Mutations in a minibinder against a Streptomyces endonuclease/exonuclease/phosphatase family protein

The starting design is a 69-residue minibinder whose first strand is modelled alongside a strand of the target, an endonuclease/exonuclease/phosphatase family protein from Streptomyces. All structures and binding effects described here come from computation, and none is measured.

Target sequence: EYPDGGSEDRGYLAVTTLVGGRPVRVFNTHLAQRRQEEVRAGQVEVLAAEVARHDRAIVLGDFNAVPRAPELGPMWALAADTDPGCRASTARTDACTTTTDWDSKFDYVFLRGITARTHRVRPSPHSDHHLLHTDLNQD

Starting binder sequence: GPRYSILAGPLPPPPDLDSPDFAVHTAVLLLREEEREQRLRPRHRGREYELVIRRTPDGRWVLESAREL

Co-folded model of the target and the binder:
């Protein structure tokens, strides 16, 4: 189920689907790149405000920001990434599995009201970003 | 009830794909674990695709076919 639209002007698309028979709002994001921190912060503020309206949400994609980036603060306040070792306060890079060929974590699957059973990151020869694979718990 | 997996990021192209631009950077698929083959119509950056995703016996997901609509 991939309906059209959502808030594409704001750097994300959103749909509602069912997981375990209950609604989940899924946000697919691709935030501003490189040195556009102010744009990215604005995108996260808009996204986080909408995510906060849902008890159960999946917020995923390329955030173009490392875990400690200040602009991701609002997401960390609402949700947890599927990487069990990864947090906003991670001081060492080896606590988060990186998602790019240059050893940065830019790609996330944030879960709100849902938990993951697994978190896997698989490099791809077809992209300098890696593939994330997460199995979800039903509850 | 059904269990779900999320696959996010670059999917390897299917073997017969002859498109240099296919490397879909942020394919986002919410997949039912019990179905070994699923047909999806994701939209990414204004482009719509038809994908067939198959689950391997060891639990990985592979792209069986893809085309832009």
């Amino acid at each position: 189920e991939y309906p059209d639209g959502g808030s594409e002007d704001r750097g994300y698309l959103a749909v509602t689907t069912l997981v375990g028979g209950r609604p989940v709002r899924v946000f697919n994001t691709h935030l501003a790149q490189r040195r556009q921190e102010e744009v990215r912060a604005g995108q996260v503020e808009v996204l986080a405000a909408e995510v906060a309206r849902h008890d159960r949400a999946i917020v995923l994609g390329d955030f173009n920001a490392v875990p400690r980036a200040p602009e991701l603060g609002p997401m960390w306040a609402l949700a947890a990434d599927t990487d069990p070792g990864c947090r906003a306060s991670t001081a060492r890079t080896d606590a988060c599995t990186t998602t790019t060929d240059w050893d940065s974590k830019f790609d996330y699957v944030f879960l709100r009201g849902i938990t993951a059973r697994t978190h896997r990151v698989r490099p791809s020869p077809h992209s300098d970003h890696h593939l994330l694979h997460t199995d979800l718990n039903q509850d | 009830g059904p269990r779900y997996s999320i696959l996010a990021g670059p999917l390897p192209p299917p073997p017969d794909l002859d498109s240099p631009d296919f490397a879909v950077h942020t394919a986002v698929l919410l997949l039912r674990e019990e179905e070994r083959e699923q047909r999806l119509r994701p939209r990414h950056r204004g482009r719509e695709y038809e994908l067939v995703i198959r689950r391997t016996p060891d639990g990985r997901w592979v792209l069986e076919s893809a085309r832009e609509l």

Binder Tyr4, Ile6 and Ala8 form backbone hydrogen bonds with target Leu136, Thr134 and Leu132, respectively. Their side chains, together with binder Val28 and Leu30 on the second strand, cover a largely hydrophobic surface that includes target Val19, Ile58 and Leu60. Beyond the first strand, binder Pro10 and Pro13 meet the target loop running from Ser124 to His130. Every mutation below is in the binder, and each mutant is compared with its parent, the best design up to that point.

1. Ile6Ser + Thr26Tyr + Pro42Leu is predicted to be very harmful. The mutant cannot be placed reliably on the target. In the parent, Ile6 lies against target Ile58 and Leu136, whereas helix residue Thr26 and third-strand residue Pro42 only graze the target. Putting a small polar serine on that hydrophobic patch is the likeliest cause, although the mutations are not separated.

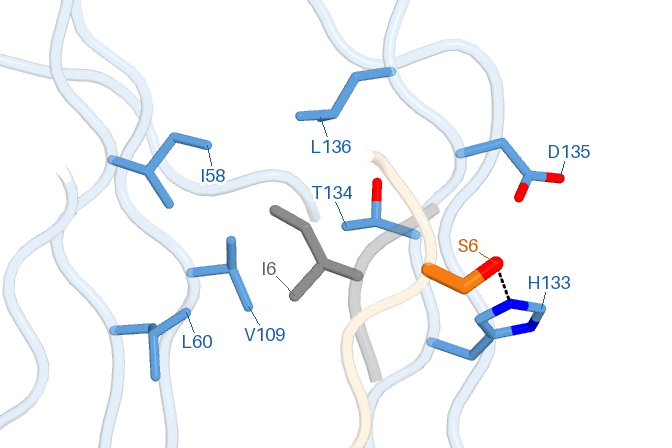
Ile6Ser near target Ile58, Thr134 and Leu136, with the old side chain in gray, the new one in orange and target residues in blue. Only one of the repeated predictions is pictured each time, with dashes for its possible hydrogen bonds; the description keeps to bonds found in a majority of the models.

2. Ala8Phe + Leu30Ile + Arg45Asp outperforms the starting design in silico. The side chain of Ala8 reaches only target Leu60; the phenylalanine ring also covers target Gly61, Asp107, Val109 and Leu132, with the backbone pairing intact. Ile30 gives up a backbone hydrogen bond to target Tyr2 and sits more loosely than leucine, while loop residue Asp45 loses a hydrogen bond to target His30. Since those positions shed contacts, the gain plausibly comes from the ring filling space that alanine leaves empty. This mutant becomes the parent.

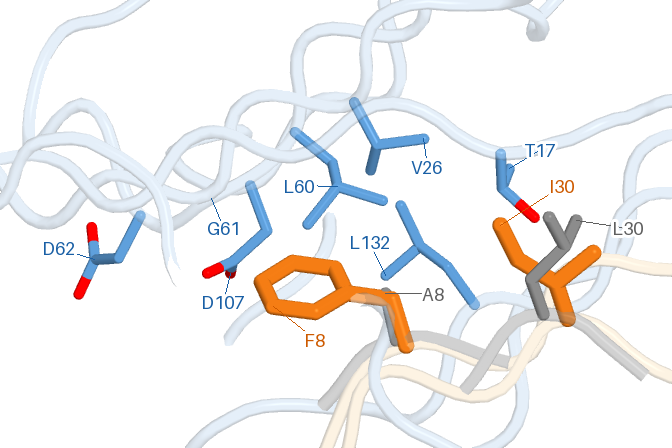
Ala8Phe and Leu30Ile with target Thr17, Val26, Leu60, Gly61, Asp107 and Leu132.

3. Arg3Glu + Arg60Glu is expected to be a weaker binder. Loop residue Arg3 lies near the like-charged target Arg117, and Glu3 turns that encounter into a salt bridge. On the fifth strand, Glu60 replaces simple contact with target Arg122 by salt bridges to target Arg120 and Arg122. The only other loss is the backbone hydrogen bond from binder Gly1 to target Gln138, so the contacts explain the result poorly. Exposed ion pairs often contribute little, because water already solvates both partners well.

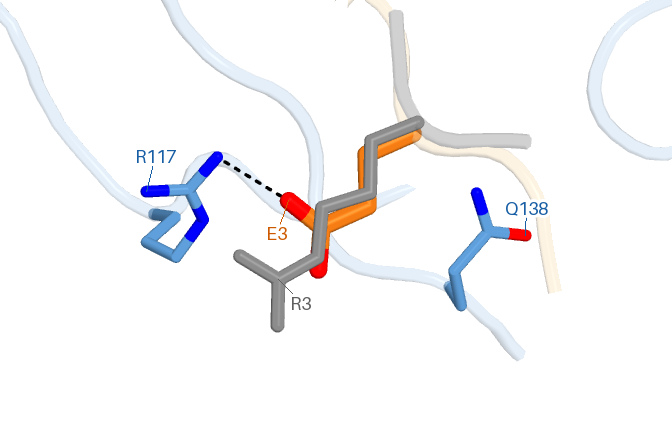
Arg3Glu with target Arg117 and Gln138.

4. Phe8Lys + His25Ser is predicted to be harmless, with no clear gain. Lys8 loses most of the ring's hydrophobic contacts but lies against target Gly61 and forms a salt bridge with target Asp107. Helix position 25 has no lasting contact before or after. The site at position 8 has both nonpolar and acidic parts, and lysine may compensate by using the latter. The parent is kept.

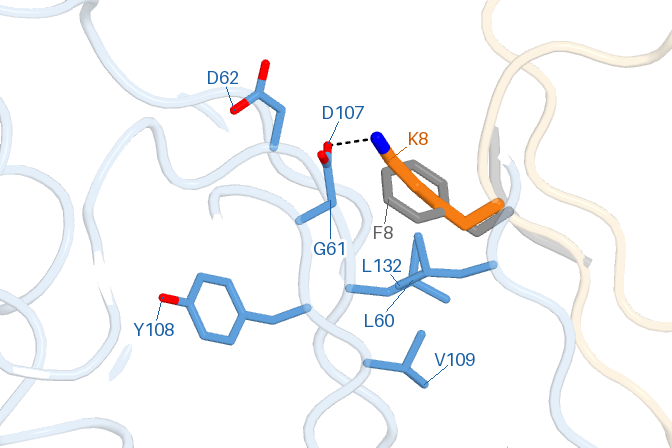
Phe8Lys with target Leu60, Gly61, Asp107 and Val109.

5. Pro2Asn + Pro10Leu + Val28Ile underperforms badly in silico. No dependable binding mode emerges. Pro2 is peripheral, but Pro10 nestles among target Ser124, Ser127, His129, His130 and Leu131, and Val28 rests against target Asn28 and Leu60. Leucine may lack the compact shape and backbone restraint that this loop suits, or the larger Ile28 may crowd the interface.

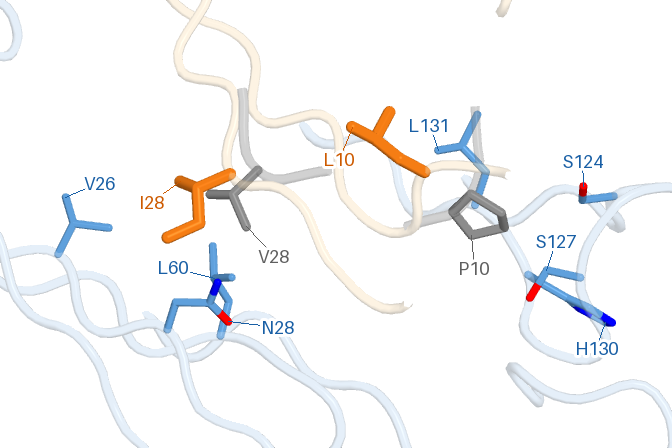
Pro10Leu and Val28Ile with target Asn28, Leu60, Ser124, Ser127 and His130.

6. Ile6Leu + Leu11Gln is expected to be a much weaker binder. Leu6 keeps its backbone pairing but shifts from target Leu136 toward target Leu60 and Val109. In the following loop, Gln11 leaves target Leu131 and hydrogen-bonds to target His30 and Asp62. Meanwhile, binder Phe8 loses target Asp107 and binder Pro10 loses target Leu131. The new contacts may come at the expense of these neighbours' fit, and either mutation could be responsible.

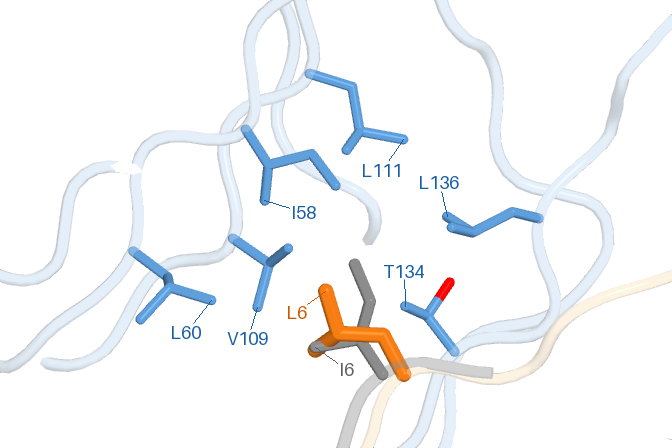
Ile6Leu with target Ile58, Leu60, Val109 and Leu136.

7. Arg3Lys + Phe8Ser + Leu11Gln is predicted to be severely harmful. The complex is too uncertain for new contacts to be assigned. Lys3 conserves the charge, but Ser8 removes the ring and is too short to pair with target Asp107 as lysine does. Gln11, also present in mutant 6, again replaces a hydrophobic partner of target Leu131 and may share the blame.

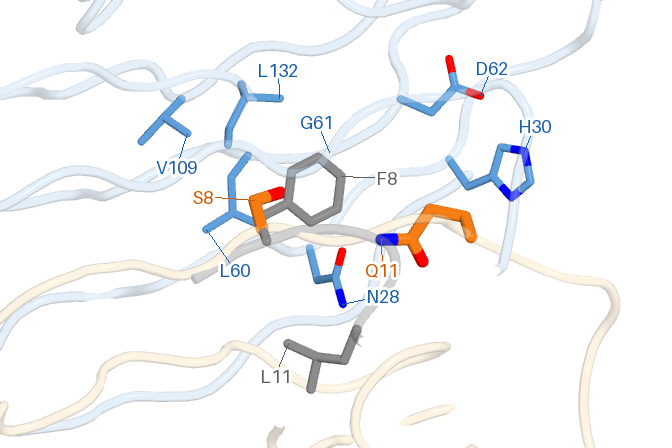
Phe8Ser and Leu11Gln with target His30, Leu60, Asp62 and Val109.

8. Pro13Val + Ala23Val is expected to be a stronger binder. Val13 touches target His126 just as proline does, and helix position 23 stays clear of the target. The differences appear nearby: binder Pro12 takes over the contact with target Leu131 from binder Leu11, and binder His25 gains a hydrogen bond to the backbone of target His126. A resettling of the binder's loop and helix may account for the gain. Both mutations are carried forward.

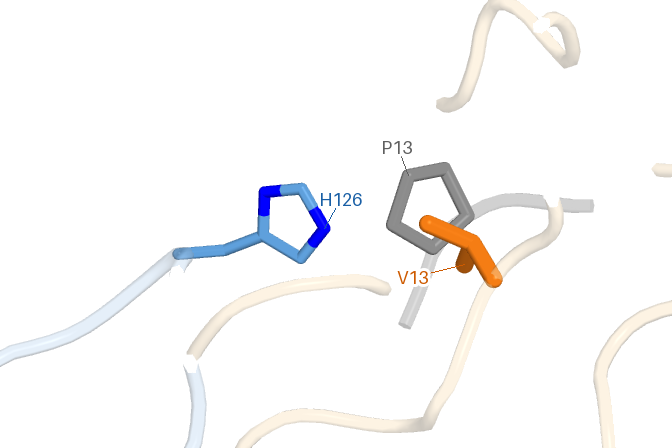
Pro13Val with target His126.

9. Pro10Gln + Leu29Val + Ile30Phe falls far short of the parent in silico. It has no trustworthy placement on the target. On the parent's second strand, Leu29 makes no persistent contact and Ile30 touches target Val26, where phenylalanine may be too bulky. As in mutant 5, however, Pro10 is removed from its seat in the target loop, which suggests that this small, rigid ring matters.

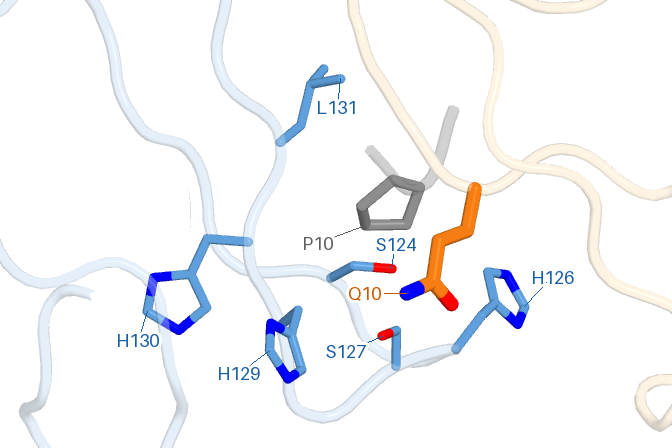
Pro10Gln, overlaid on the parent's pose, with target Ser124, Ser127, His129, His130 and Leu131.

10. Phe8Leu + His44Tyr is predicted to be harmful. Leu8 retains target Leu60, Gly61 and Leu132 and touches target Val109, but no longer reaches target Asp107. Position 44, on the third strand, is away from the interface in both designs. Hydrophobicity alone therefore seems insufficient at position 8: phenylalanine and lysine both extend to target Asp107, and leucine stops short.

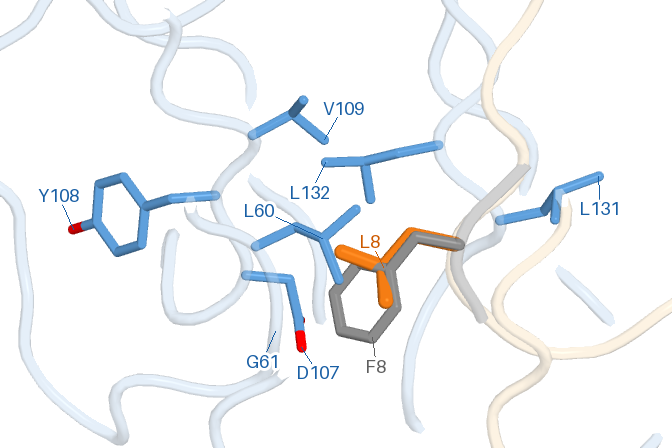
Phe8Leu with target Leu60, Gly61, Asp107 and Val109.

11. Phe8Leu + Phe22Tyr + Ile30Ala is expected to bind far more weakly. Leu8 sits as in mutant 10, and helix position 22 has no regular partner on the target. Ala30 loses the contact with target Val26, and the hydrogen bond from binder His25 to target His126 disappears. The steeper decline suggests an added cost from shrinking position 30 or from the new hydroxyl at position 22.

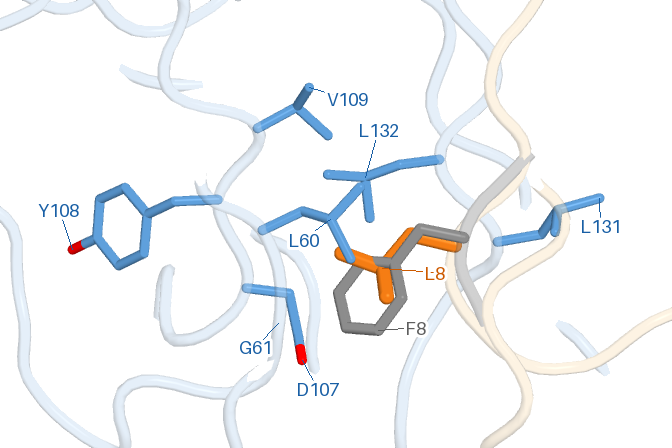
Phe8Leu with target Leu60, Gly61, Val109 and Leu132.

12. Pro14Ala + His25Asp + Glu48Arg performs about as well as the parent in silico. Loop position 14 and fourth-strand position 48 do not engage the target. Asp25 drops the hydrogen bond to target His126, which binder Val23 now touches, and binder Phe8 loses its side-chain contact with target Leu132. The His25 hydrogen bond appears dispensable. The parent is unchanged.

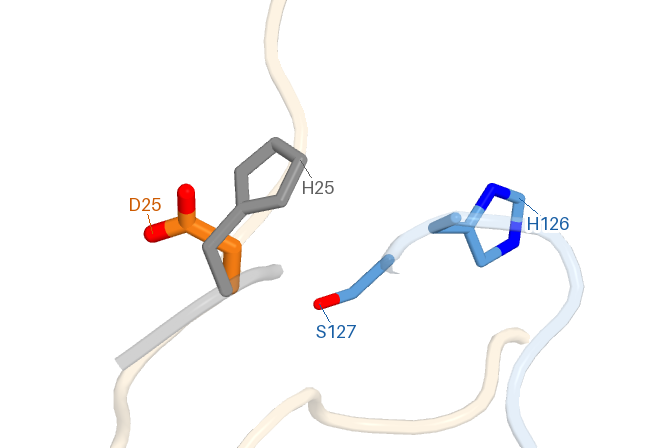
His25Asp with target His126 and Ser127.

13. Pro12Glu + His25Asp is predicted to be helpful. Glu12 gives up the proline's contact with target Leu131, and Asp25 trades the hydrogen bond to target His126 for a glancing contact with target Ser127. These losses offer no explanation for the gain. Asp25 also occurs in the neutral mutant 12, which hints at a role for Glu12, but the accompanying mutations differ. This mutant is the new parent.

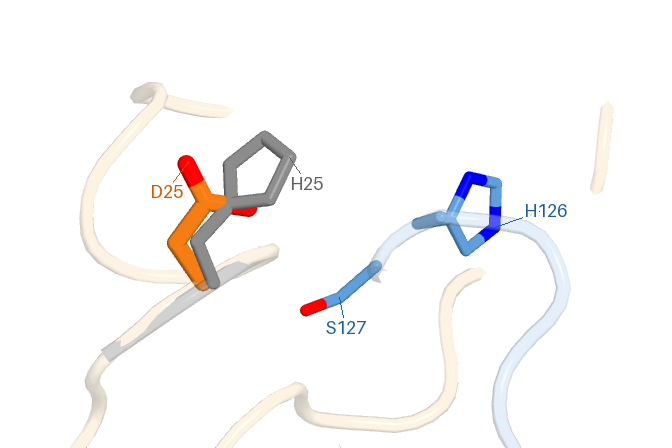
His25Asp beside target His126 and Ser127.

14. Gly1Met + Ile30Val + Arg39Tyr underperforms in silico. Met1 loses the backbone hydrogen bond to target Gln138, a bond also missing in mutant 3. Ile30 brushes target Thr17, Val26 and Ile58, whereas the shorter valine only brushes target Val19. Third-strand position 39 remains off the interface. Either the loosened terminus or the thinner hydrophobic cover could explain the decline.

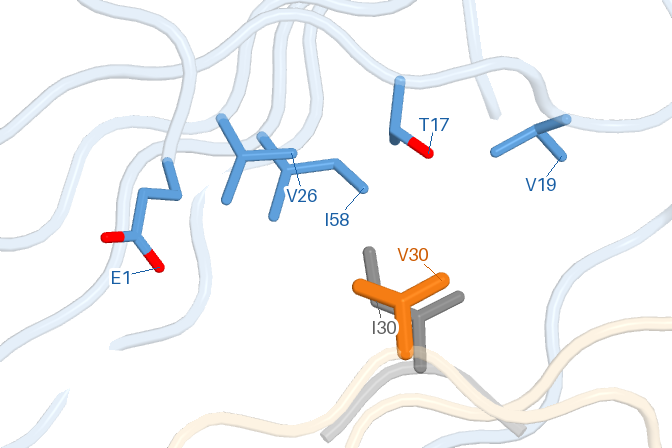
Ile30Val with target Thr17, Val19, Val26 and Ile58.

15. Pro42Val + Ile53Val + Glu64Val is expected to be a stronger binder. These positions, on the third, fourth and fifth strands, have no sustained contact with the target before or after. Valine favors strand geometry, so the binder's own sheet may be better supported, but the contacts cannot confirm this. All three mutations pass into the parent.

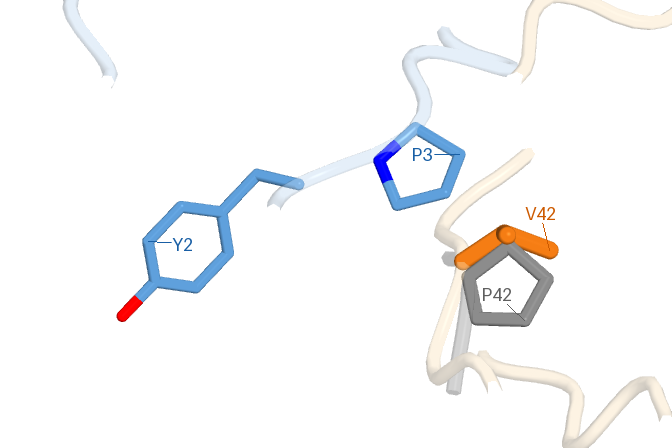
Pro42Val with target Tyr2 and Pro3.

16. Ile6Glu + Val42Asp + Arg43Glu is predicted to be highly harmful. No convincing complex forms in the calculation. Glu6 would bring a charge to the hydrophobic patch of target Ile58 and Leu136, where burying it is costly. On the third strand, Asp42 replaces the newly acquired valine, and Glu43 replaces an arginine that skims target Asp4, so these may also contribute.

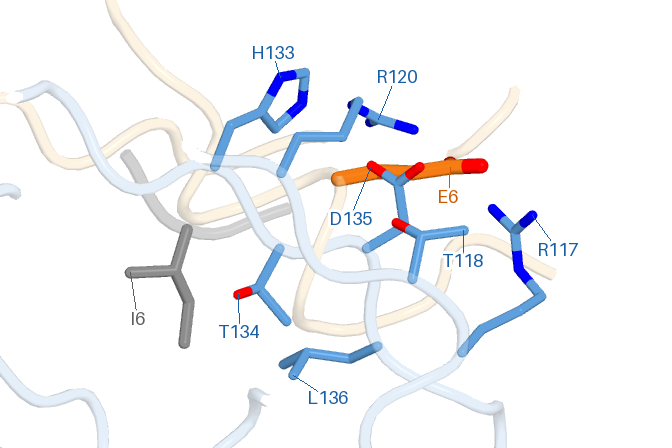
Ile6Glu, overlaid on the parent's pose, with target Thr134, Asp135 and Leu136.

17. Tyr4Phe + Phe8Val + Leu29Thr is expected to be a far weaker binder. Phe4 preserves the tyrosine's contact with target Val19 and its backbone pairing. Thr29 newly touches target Asn28 and Leu60, but Val8 keeps only target Leu60 and Gly61 as side-chain partners, losing target Asp107, Val109 and Leu132. An underfilled site at position 8 is the most plausible cause, in line with the serine and leucine mutants.

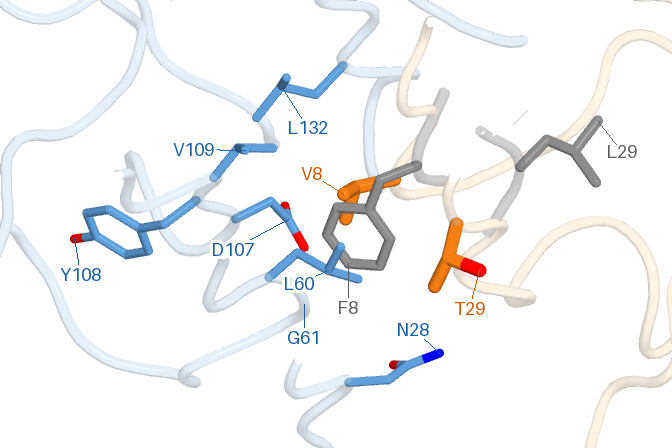
Phe8Val and Leu29Thr with target Asn28, Leu60, Gly61, Asp107 and Val109.

The best design overall is mutant 15, which far outperforms the starting design in silico and has a confidently predicted interface. It carries Ala8Phe + Pro12Glu + Pro13Val + Ala23Val + His25Asp + Leu30Ile + Pro42Val + Arg45Asp + Ile53Val + Glu64Val.

Final binder sequence: GPRYSILFGPLEVPPDLDSPDFVVDTAVLILREEEREQRLRVRHDGREYELVVRRTPDGRWVLVSAREL

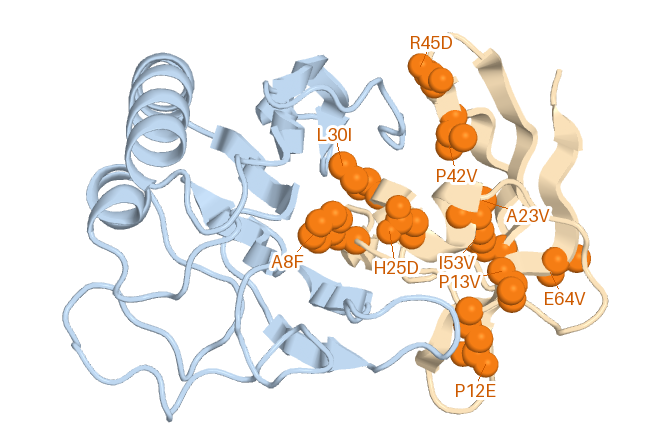
The whole final complex, with the target in pale blue, the binder in pale orange and side chains that differ from the start as orange spheres.

The predictions favor a binder that pairs a strand with target Leu132 to Leu136 through binder positions 4, 6 and 8. Along that strand, the best design has an aromatic residue at position 4 against target Val19 and isoleucine at position 6 against target Ile58 and Leu136. Position 8 favors a side chain long enough to reach target Asp107: phenylalanine also covers target Leu60 and Val109, and lysine appears tolerated. Proline at position 10 fits the target loop from Ser124 to His130, supported by binder Val13 against target His126 and binder Val28 against target Leu60.

The predictions disfavor replacing binder Ile6, even with leucine, putting serine, valine or leucine at position 8, and removing Pro10. Glutamine at position 11 and alanine, valine or phenylalanine in place of Ile30 also appear only in poorer mutants. Each of these preferences is inferred from combined mutations. Added salt bridges to the target's peripheral arginines bring no predicted benefit, whereas valines in the binder's own sheet, away from the interface, do.